Designing a minibinder against a blue copper domain protein

The target is a blue (type 1) copper domain-containing protein from Planctomycetota, or possibly one domain of it.

Target sequence: MLNKLKFAFISLMAAGLSFCLGNVSTAYDEPPATVIVQVIALGAPIEHADVSVGDNSDTTGHNGNKVFQVHRGTYTVSCSGPHGGSGSTEITVNPGEITQVTFDLGAEGLHASGGH

Starting binder sequence: QPPARFTFRKLRSDGGDDARAYVRYLIEQDRRDFAIDNLLDYVEERARAAGDDDPDAERIYRRVYDMSNEELLALAEEAGLEDAVEALRRAL

A model of the two together, with the target as the first chain:
């Protein structure tokens, strides 16, 4: 009976940490920081923009966003539009914080639909 | 030198069920977008099998994008696209 409780406790901790991108062996009981990178051009969301937070990179979805979960620290946050425009800034994040970084690429960031 | 304008703000997390709900919503949308991208070829193939010799990619994208998560999941299961199935189940 006691072994089932110990096993269940270990399983719960592992399951809880896999939601935070799966690097469970390095967790220190502090929650990760969340960084939302949003890319727009003149108010319109920009899909498929390249975005990064430090060494982590990805592309924005249909709503112009991408979510990153990272350890506390200072990161360069950057974006590059699929048809032009780019931006970069530096942020410092703390455990459990949610930071939204919005880049407006202006007219240069507008998605050209000239492809067939 | 192009002027990239940016703003940033910290969303409060100290009692912010709204901020966490927003993050959950964005993660759900991201998993949904992944599944849709993986389903487009399958839906095109189904259209061809049904007699559409030249399926319109924009019409297919709009149709798939308008599906519910349940409809997308059923389609991903039918297509045997395990990565899309996993992404959609995590979004539910």
């Amino acid at each position: 009976m006691l072994n089932k409780l110990k096993f269940a406790f270990i399983s719960l901790m592992a399951a809880g940490l896999s939601f935070c991108l799966g690097n469970v062996s390095t967790a220190y009981d502090e929650p990760p920081a969340t960084v939302i990178v949003q890319v727009i051009a003149l108010g319109a969301p920009i899909e498929h923009a390249d975005v990064s937070v430090g060494d982590n990179s990805d592309t924005t979805g249909h709503n112009g966003n991408k979510v990153f979960q990272v350890h506390r620290g200072t990161y360069t946050v950057s974006c590059s539009g699929p048809h032009g425009g780019s931006g970069s800034t530096e942020i410092t994040v703390n455990p459990g914080e949610i930071t939204q970084v919005t880049f407006d690429l202006g007219a240069e960031g507008l998605h050209a639909s000239g492809g067939h | 030198q192009p002027p990239a304008r940016f703003t940033f703000r910290k969303l409060r997390s100290d009692g912010g069920d709204d901020a966490r709900a927003y993050v959950r919503y964005l993660i759900e949308q991201d998993r949904r977008d992944f599944a849709i991208d993986n389903l487009l070829d399958y839906v095109e193939e189904r259209a061809r099998a049904a007699g559409d010799d030249d399926p319109d990619a924009e019409r297919i994208y709009r149709r798939v994008y308008d599906m519910s998560n349940e409809e997308l999941l059923a389609l991903a299961e039918e297509a045997g696209l395990e990565d899309a199935v996993e992404a959609l189940r995590r979004a539910l």

All structures here, and all verdicts on whether binding rises, falls or holds, come from computation rather than measurement.

We begin with the binder mutant R20I/L26W, both in helix 1. R20 only grazes target I98, while L26 rests against target I36, N65 and V67. The pair is predicted to diminish binding greatly, so the starting design remains the parent sequence. No reliable pose emerges. Tryptophan may be too bulky for the leucine's site, though R20I could also contribute.

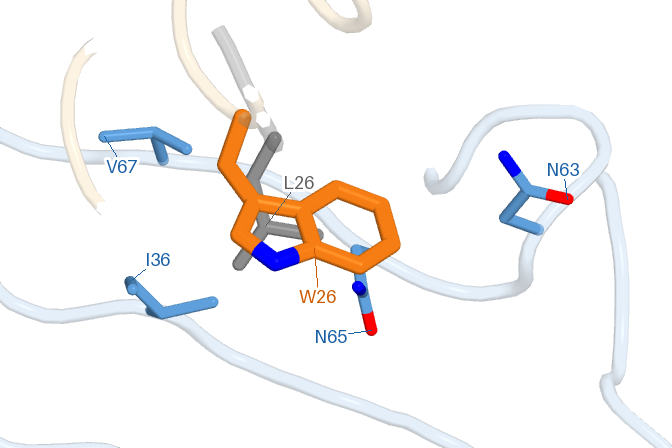
L26W near target I36, N63, N65 and V67, with the old side chain gray, the new one orange and target residues blue. Dashes in these pictures mark polar contacts in a single prediction; the text goes by what most predictions agree on, which may be fewer bonds.

In R12G/D30N, binder loop residue R12 has no lasting target contact, and D30 in helix 1 forms a salt bridge with target K66. Predicted affinity increases, and this mutant becomes the parent sequence. G12 makes no steady contact either. N30 still leans on K66 and now hydrogen bonds to the backbone of target N65 and V67. An amide can both donate and accept hydrogen bonds, which may suit this stretch of backbone better than a carboxylate.

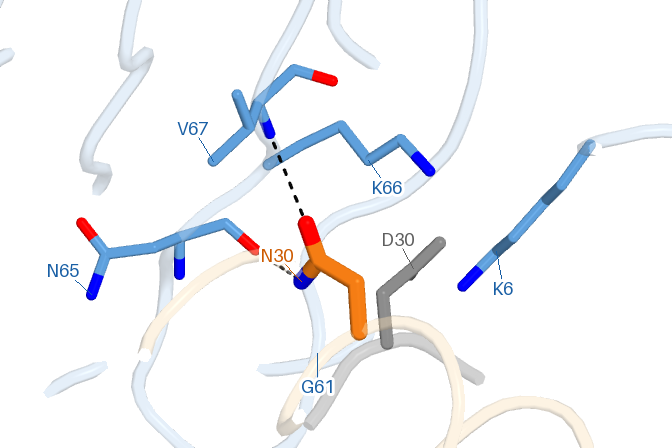
D30N beside target G61, N65, K66 and V67.

Next comes K10E/Y22E. K10, on the binder's strand, forms a salt bridge with target E97 and hydrogen bonds to T99 and the T92 backbone. Y22 in helix 1 lies against target I36. The modelled interface deteriorates sharply. The binder shifts, E10 loses steady contact, and E22 merely brushes target Q100. Charge reversal near E97 and the loss of an aromatic ring against I36 are both plausible causes.

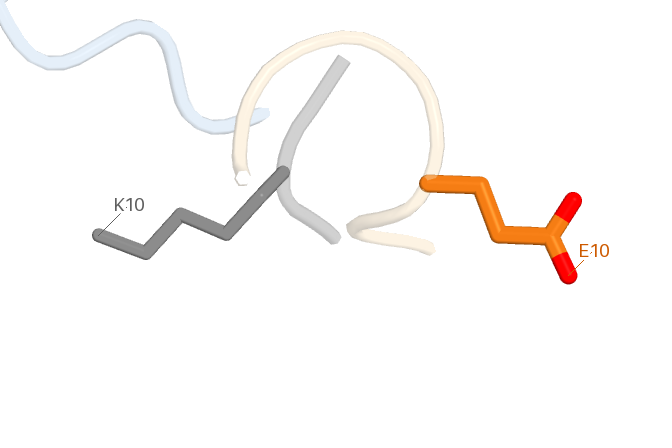
K10E, with the old binder overlaid on the new pose and no target residue near enough to draw.

F8V/K10R alters two strand positions. Binder F8 contacts target T99 and V101, and K10 pairs with target E97. The calculation favors this mutant, which takes over as the parent sequence. V8 now packs against target I91, while R10 preserves the salt bridge and the bond to the T92 backbone. Valine suits a beta strand and arginine keeps the positive charge, so either could account for the gain.

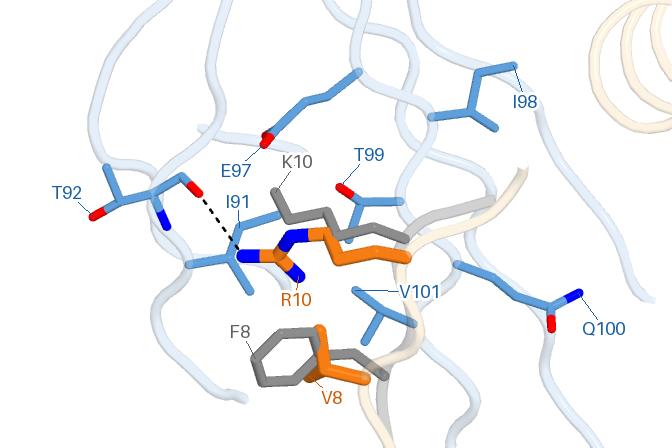
F8V/K10R among target I91, T92, E97, T99 and V101.

Consider R5F/R10E. Binder R5 makes a backbone hydrogen bond with target D104, and R10 is the partner of target E97. These replacements are predicted to destabilize the complex and are dropped. F5 keeps the backbone bond, but E10 puts a negative charge close to E97. Repulsion in place of attraction is the likeliest explanation.

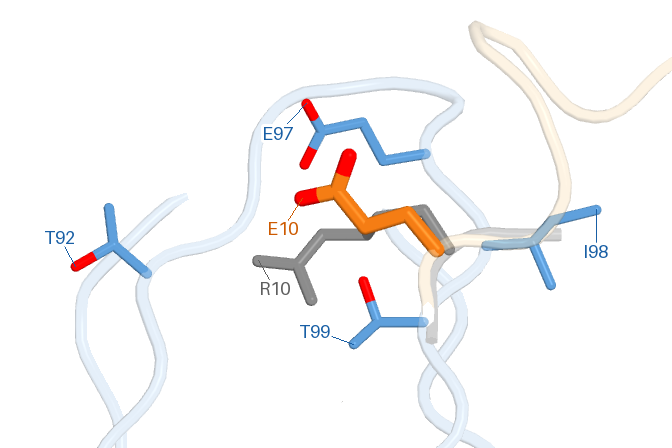
R10E near target T92, E97, I98 and T99.

R5K/N30D changes the binder residue paired with target D104 and the one bonded to the backbone of target N65 and V67. Predicted affinity decreases. K5 retains its backbone bond. D30 regains the K66 salt bridge but gives up the asparagine's hydrogen bonds, and binder D33 stops packing on target G61 and H62. Both comparisons at position 30 thus point toward asparagine, although each includes a second replacement.

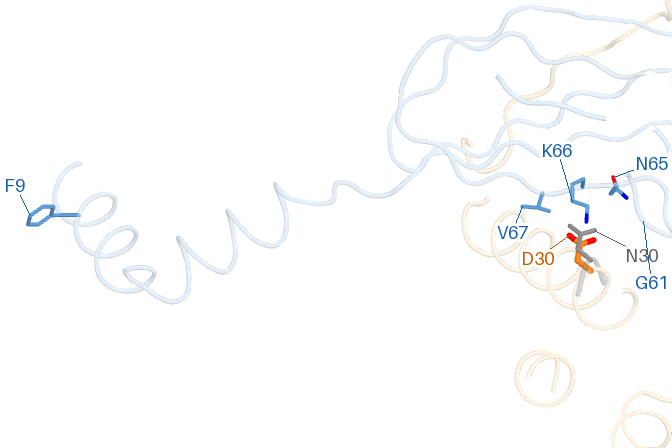
N30D beside target G61, N65, K66 and V67.

In V8F/V23I, binder V8 starts against target I91, and V23 in helix 1 against target T34 and I98. The mutant is strongly disfavored by the calculation. The pose moves, with F8 on target V101 instead of I91 and I23 keeping the valine's partners. Both side chains grow, so crowding is possible, but earlier parents accommodated phenylalanine at position 8.

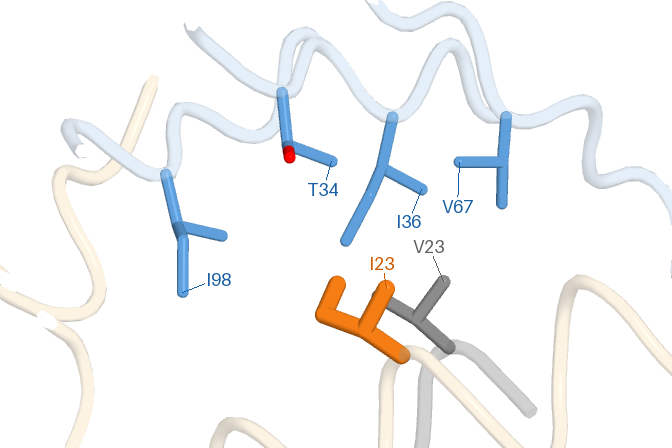
V23I among target T34, I36, V67 and I98.

Y61E/V64L takes us to helix 2. Binder Y61 hydrogen bonds to target E47 and H62, whereas V64 has no persistent target contact. The pair is predicted to boost binding and is adopted as the parent sequence. Yet E61 loses those bonds and sits near the like charge of E47, and L64 forms no steady contact. The contacts do not explain the gain. Glutamate and leucine both favor helices, so the benefit might lie within the binder.

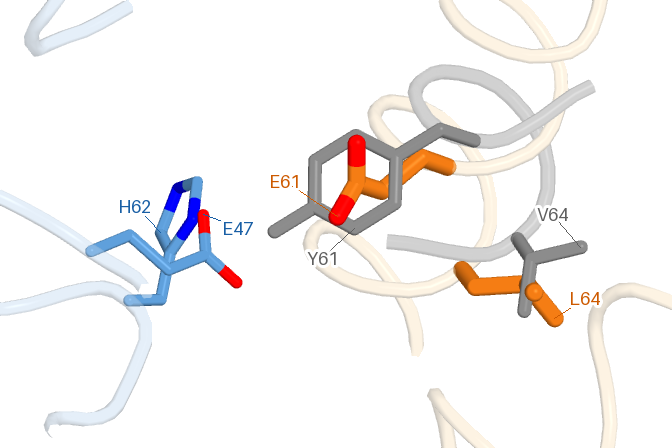
Y61E/V64L with target E47 and H62.

Now take R9K/D33Y. Binder R9 pairs through its backbone with target Q100, and D33 in helix 1 touches target G61 and hydrogen bonds to the H62 backbone. Predicted affinity decreases steeply. K9 keeps the strand pairing. Y33 spreads over target G61, H62 and N63 but lacks the hydrogen bond, suggesting that broader packing does not make up for a specific polar contact on this loop.

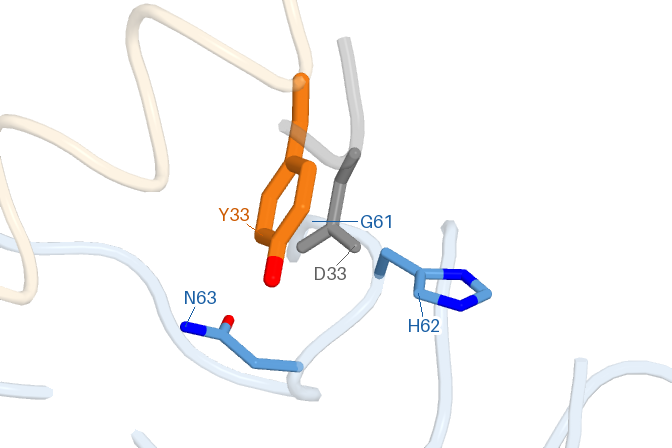
D33Y against target G61, H62 and N63.

R5V/R9M replaces two binder arginines whose backbones bond to target D104 and Q100. The modelled interface deteriorates markedly. Both bonds survive, but binder A4 loses its contacts with target S86 and F103, and binder Q1 its hydrogen bond to target E108. The start of the binder appears to loosen, for reasons the contacts at the replaced positions leave unclear.

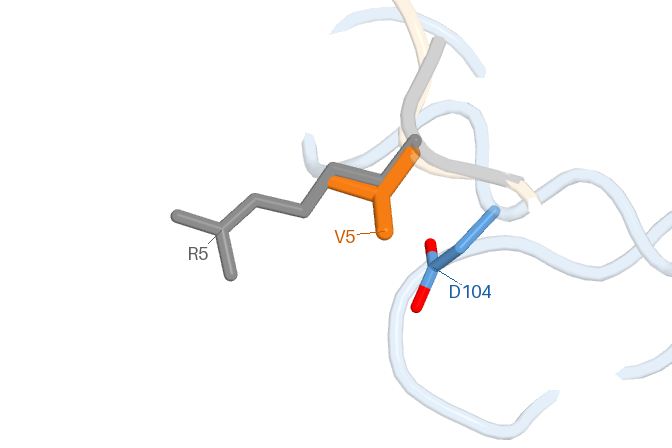
R5V next to target D104.

With P3T/N30I, the binder changes at a loop proline that hardly reaches target S86 and at the asparagine bonded to target N65 and V67. The calculation disfavors the result heavily. T3 remains marginal, and I30 packs against target K66 and V67, but its hydrocarbon side chain cannot hydrogen bond. As with aspartate, losing the bonds to the target backbone probably matters.

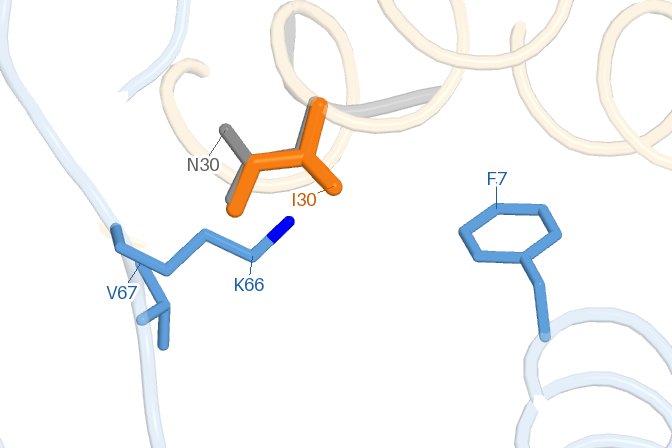
N30I near target K66 and V67, with the old binder overlaid on the new pose.

The mutant V8A/L11F involves binder V8, which contacts target I91, and L11 just past the strand, which packs on target I98 and Q100 and shares a backbone bond with I98. It is predicted to destabilize the complex severely. A8 only skims target V101, and F11 scarcely meets I98 or Q100, with the backbone bond gone. Alanine may be too small for its site and phenylalanine the wrong shape for its own.

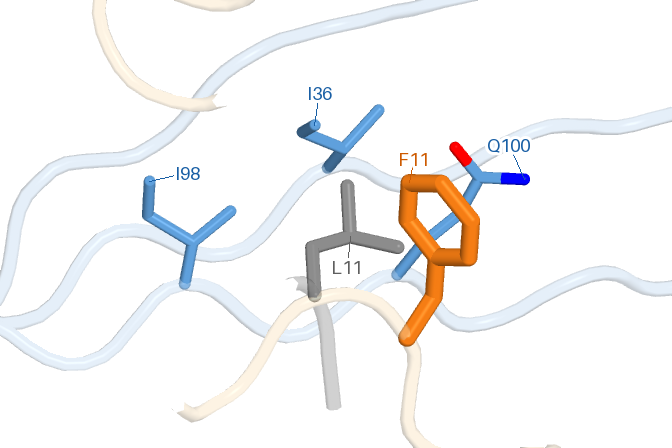
L11F near target I36, I98 and Q100.

In L26F/E61D, binder L26 is seated on target I36, N65 and V67, and E61 lies near target E47. A large decrease in affinity is predicted. F26 loses V67, while D61 gains a hydrogen bond and packing with target H62. Together with the tryptophan mutant, this suggests that aromatic rings fit position 26 poorly, although aspartate could also weaken helix 2.

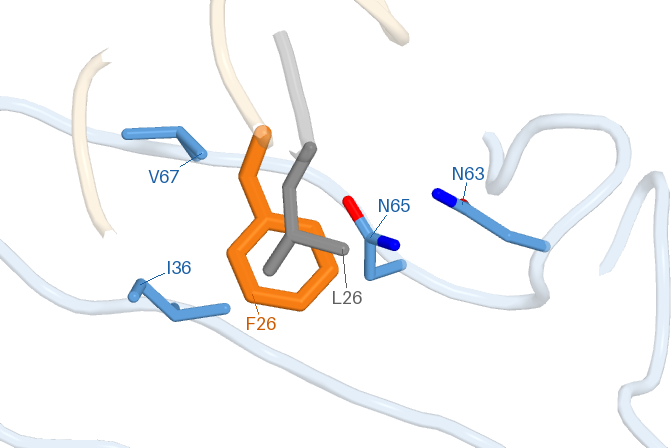
L26F among target I36, N63, N65 and V67.

F6E/T7Q returns to the strand, where binder F6 packs against target T89 and F103, and T7 pairs with the backbone of target T102. This mutant is predicted to diminish binding. The new residues keep the same partners, so the probable difference is chemical: a carboxylate is a poorer neighbor for F103 than an aromatic ring, and glutamine favors strands less than threonine does.

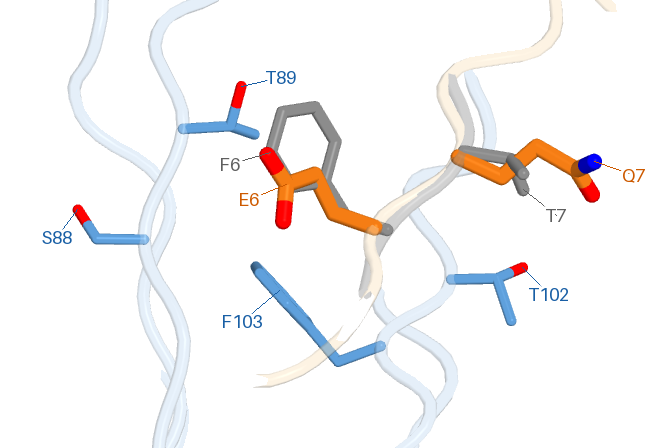
F6E/T7Q alongside target S88, T89, T102 and F103.

R10D/L11I replaces the binder's salt bridge partner for target E97 and the leucine resting on target I98 and Q100. The modelled interface deteriorates greatly. I11 holds on to I98 but loses Q100, and D10 brings like charge close to E97. Every mutant with an acid at position 10 has fared worse in the calculation, which supports a need for positive charge there.

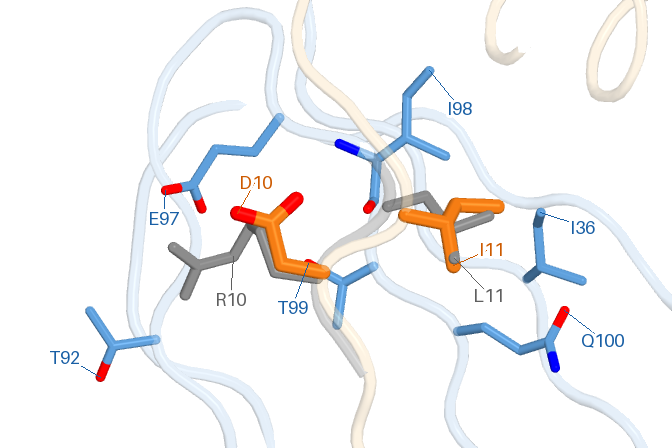
R10D/L11I near target T92, E97, I98, T99 and Q100.

D37P/E61S removes two binder acids, in helices 1 and 2, that both lie near target E47. Predicted affinity decreases, and the parent sequence stands. Neither new residue makes a steady target contact. Relieving the apparent repulsion is therefore not enough here, perhaps because proline disrupts helices and serine supports them less well than glutamate.

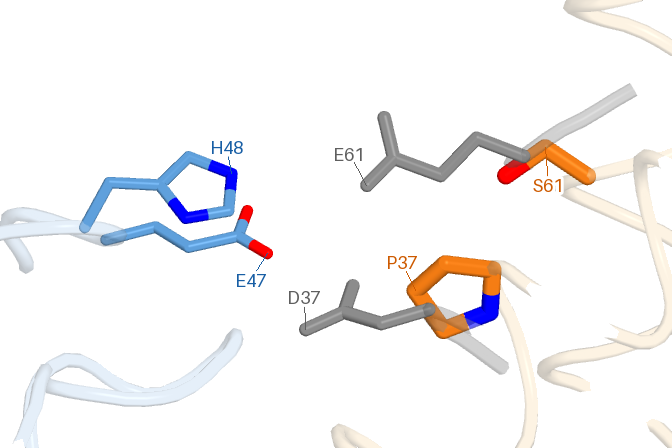
D37P/E61S with target E47 and H48.

The best design overall carries F8V/K10R/R12G/D30N/Y61E/V64L. It is predicted to bind far better than the starting design, with a confidently modelled interface.

Final binder sequence: QPPARFTVRRLGSDGGDDARAYVRYLIEQNRRDFAIDNLLDYVEERARAAGDDDPDAERIERRLYDMSNEELLALAEEAGLEDAVEALRRAL

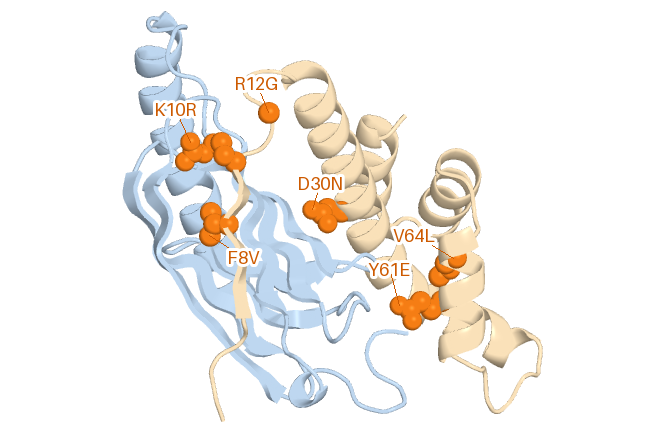
The final complex, with the target pale blue, the binder pale orange and side chains that differ from the start as orange spheres.

What does this target want? The predictions favor a binder strand that pairs with target I98 through D104, using the backbones of binder positions 5, 7, 9 and 11. Along it they favor phenylalanine at 6 against target F103, valine at 8 against I91, a positive side chain at 10 opposite E97, and leucine at 11 on I98. The arginines at 5 and 9 are best retained, though the reason is unclear.

On helix 1, the predictions favor binder Y22, V23, L26 and I27 covering the target patch of T34, I36, V67 and I98. Asparagine at 30 and aspartate at 33 add hydrogen bonds to the target backbone at N65, V67 and H62. On helix 2, glutamate at 61 with leucine at 64 is favored without a clear interfacial cause.

The predictions argue against acids at binder positions 6, 10 and 22, aromatic rings at 11, 26 and 33, losing the amide at 30, and proline at 37. Because every mutant carries two replacements, each of these preferences is an inference.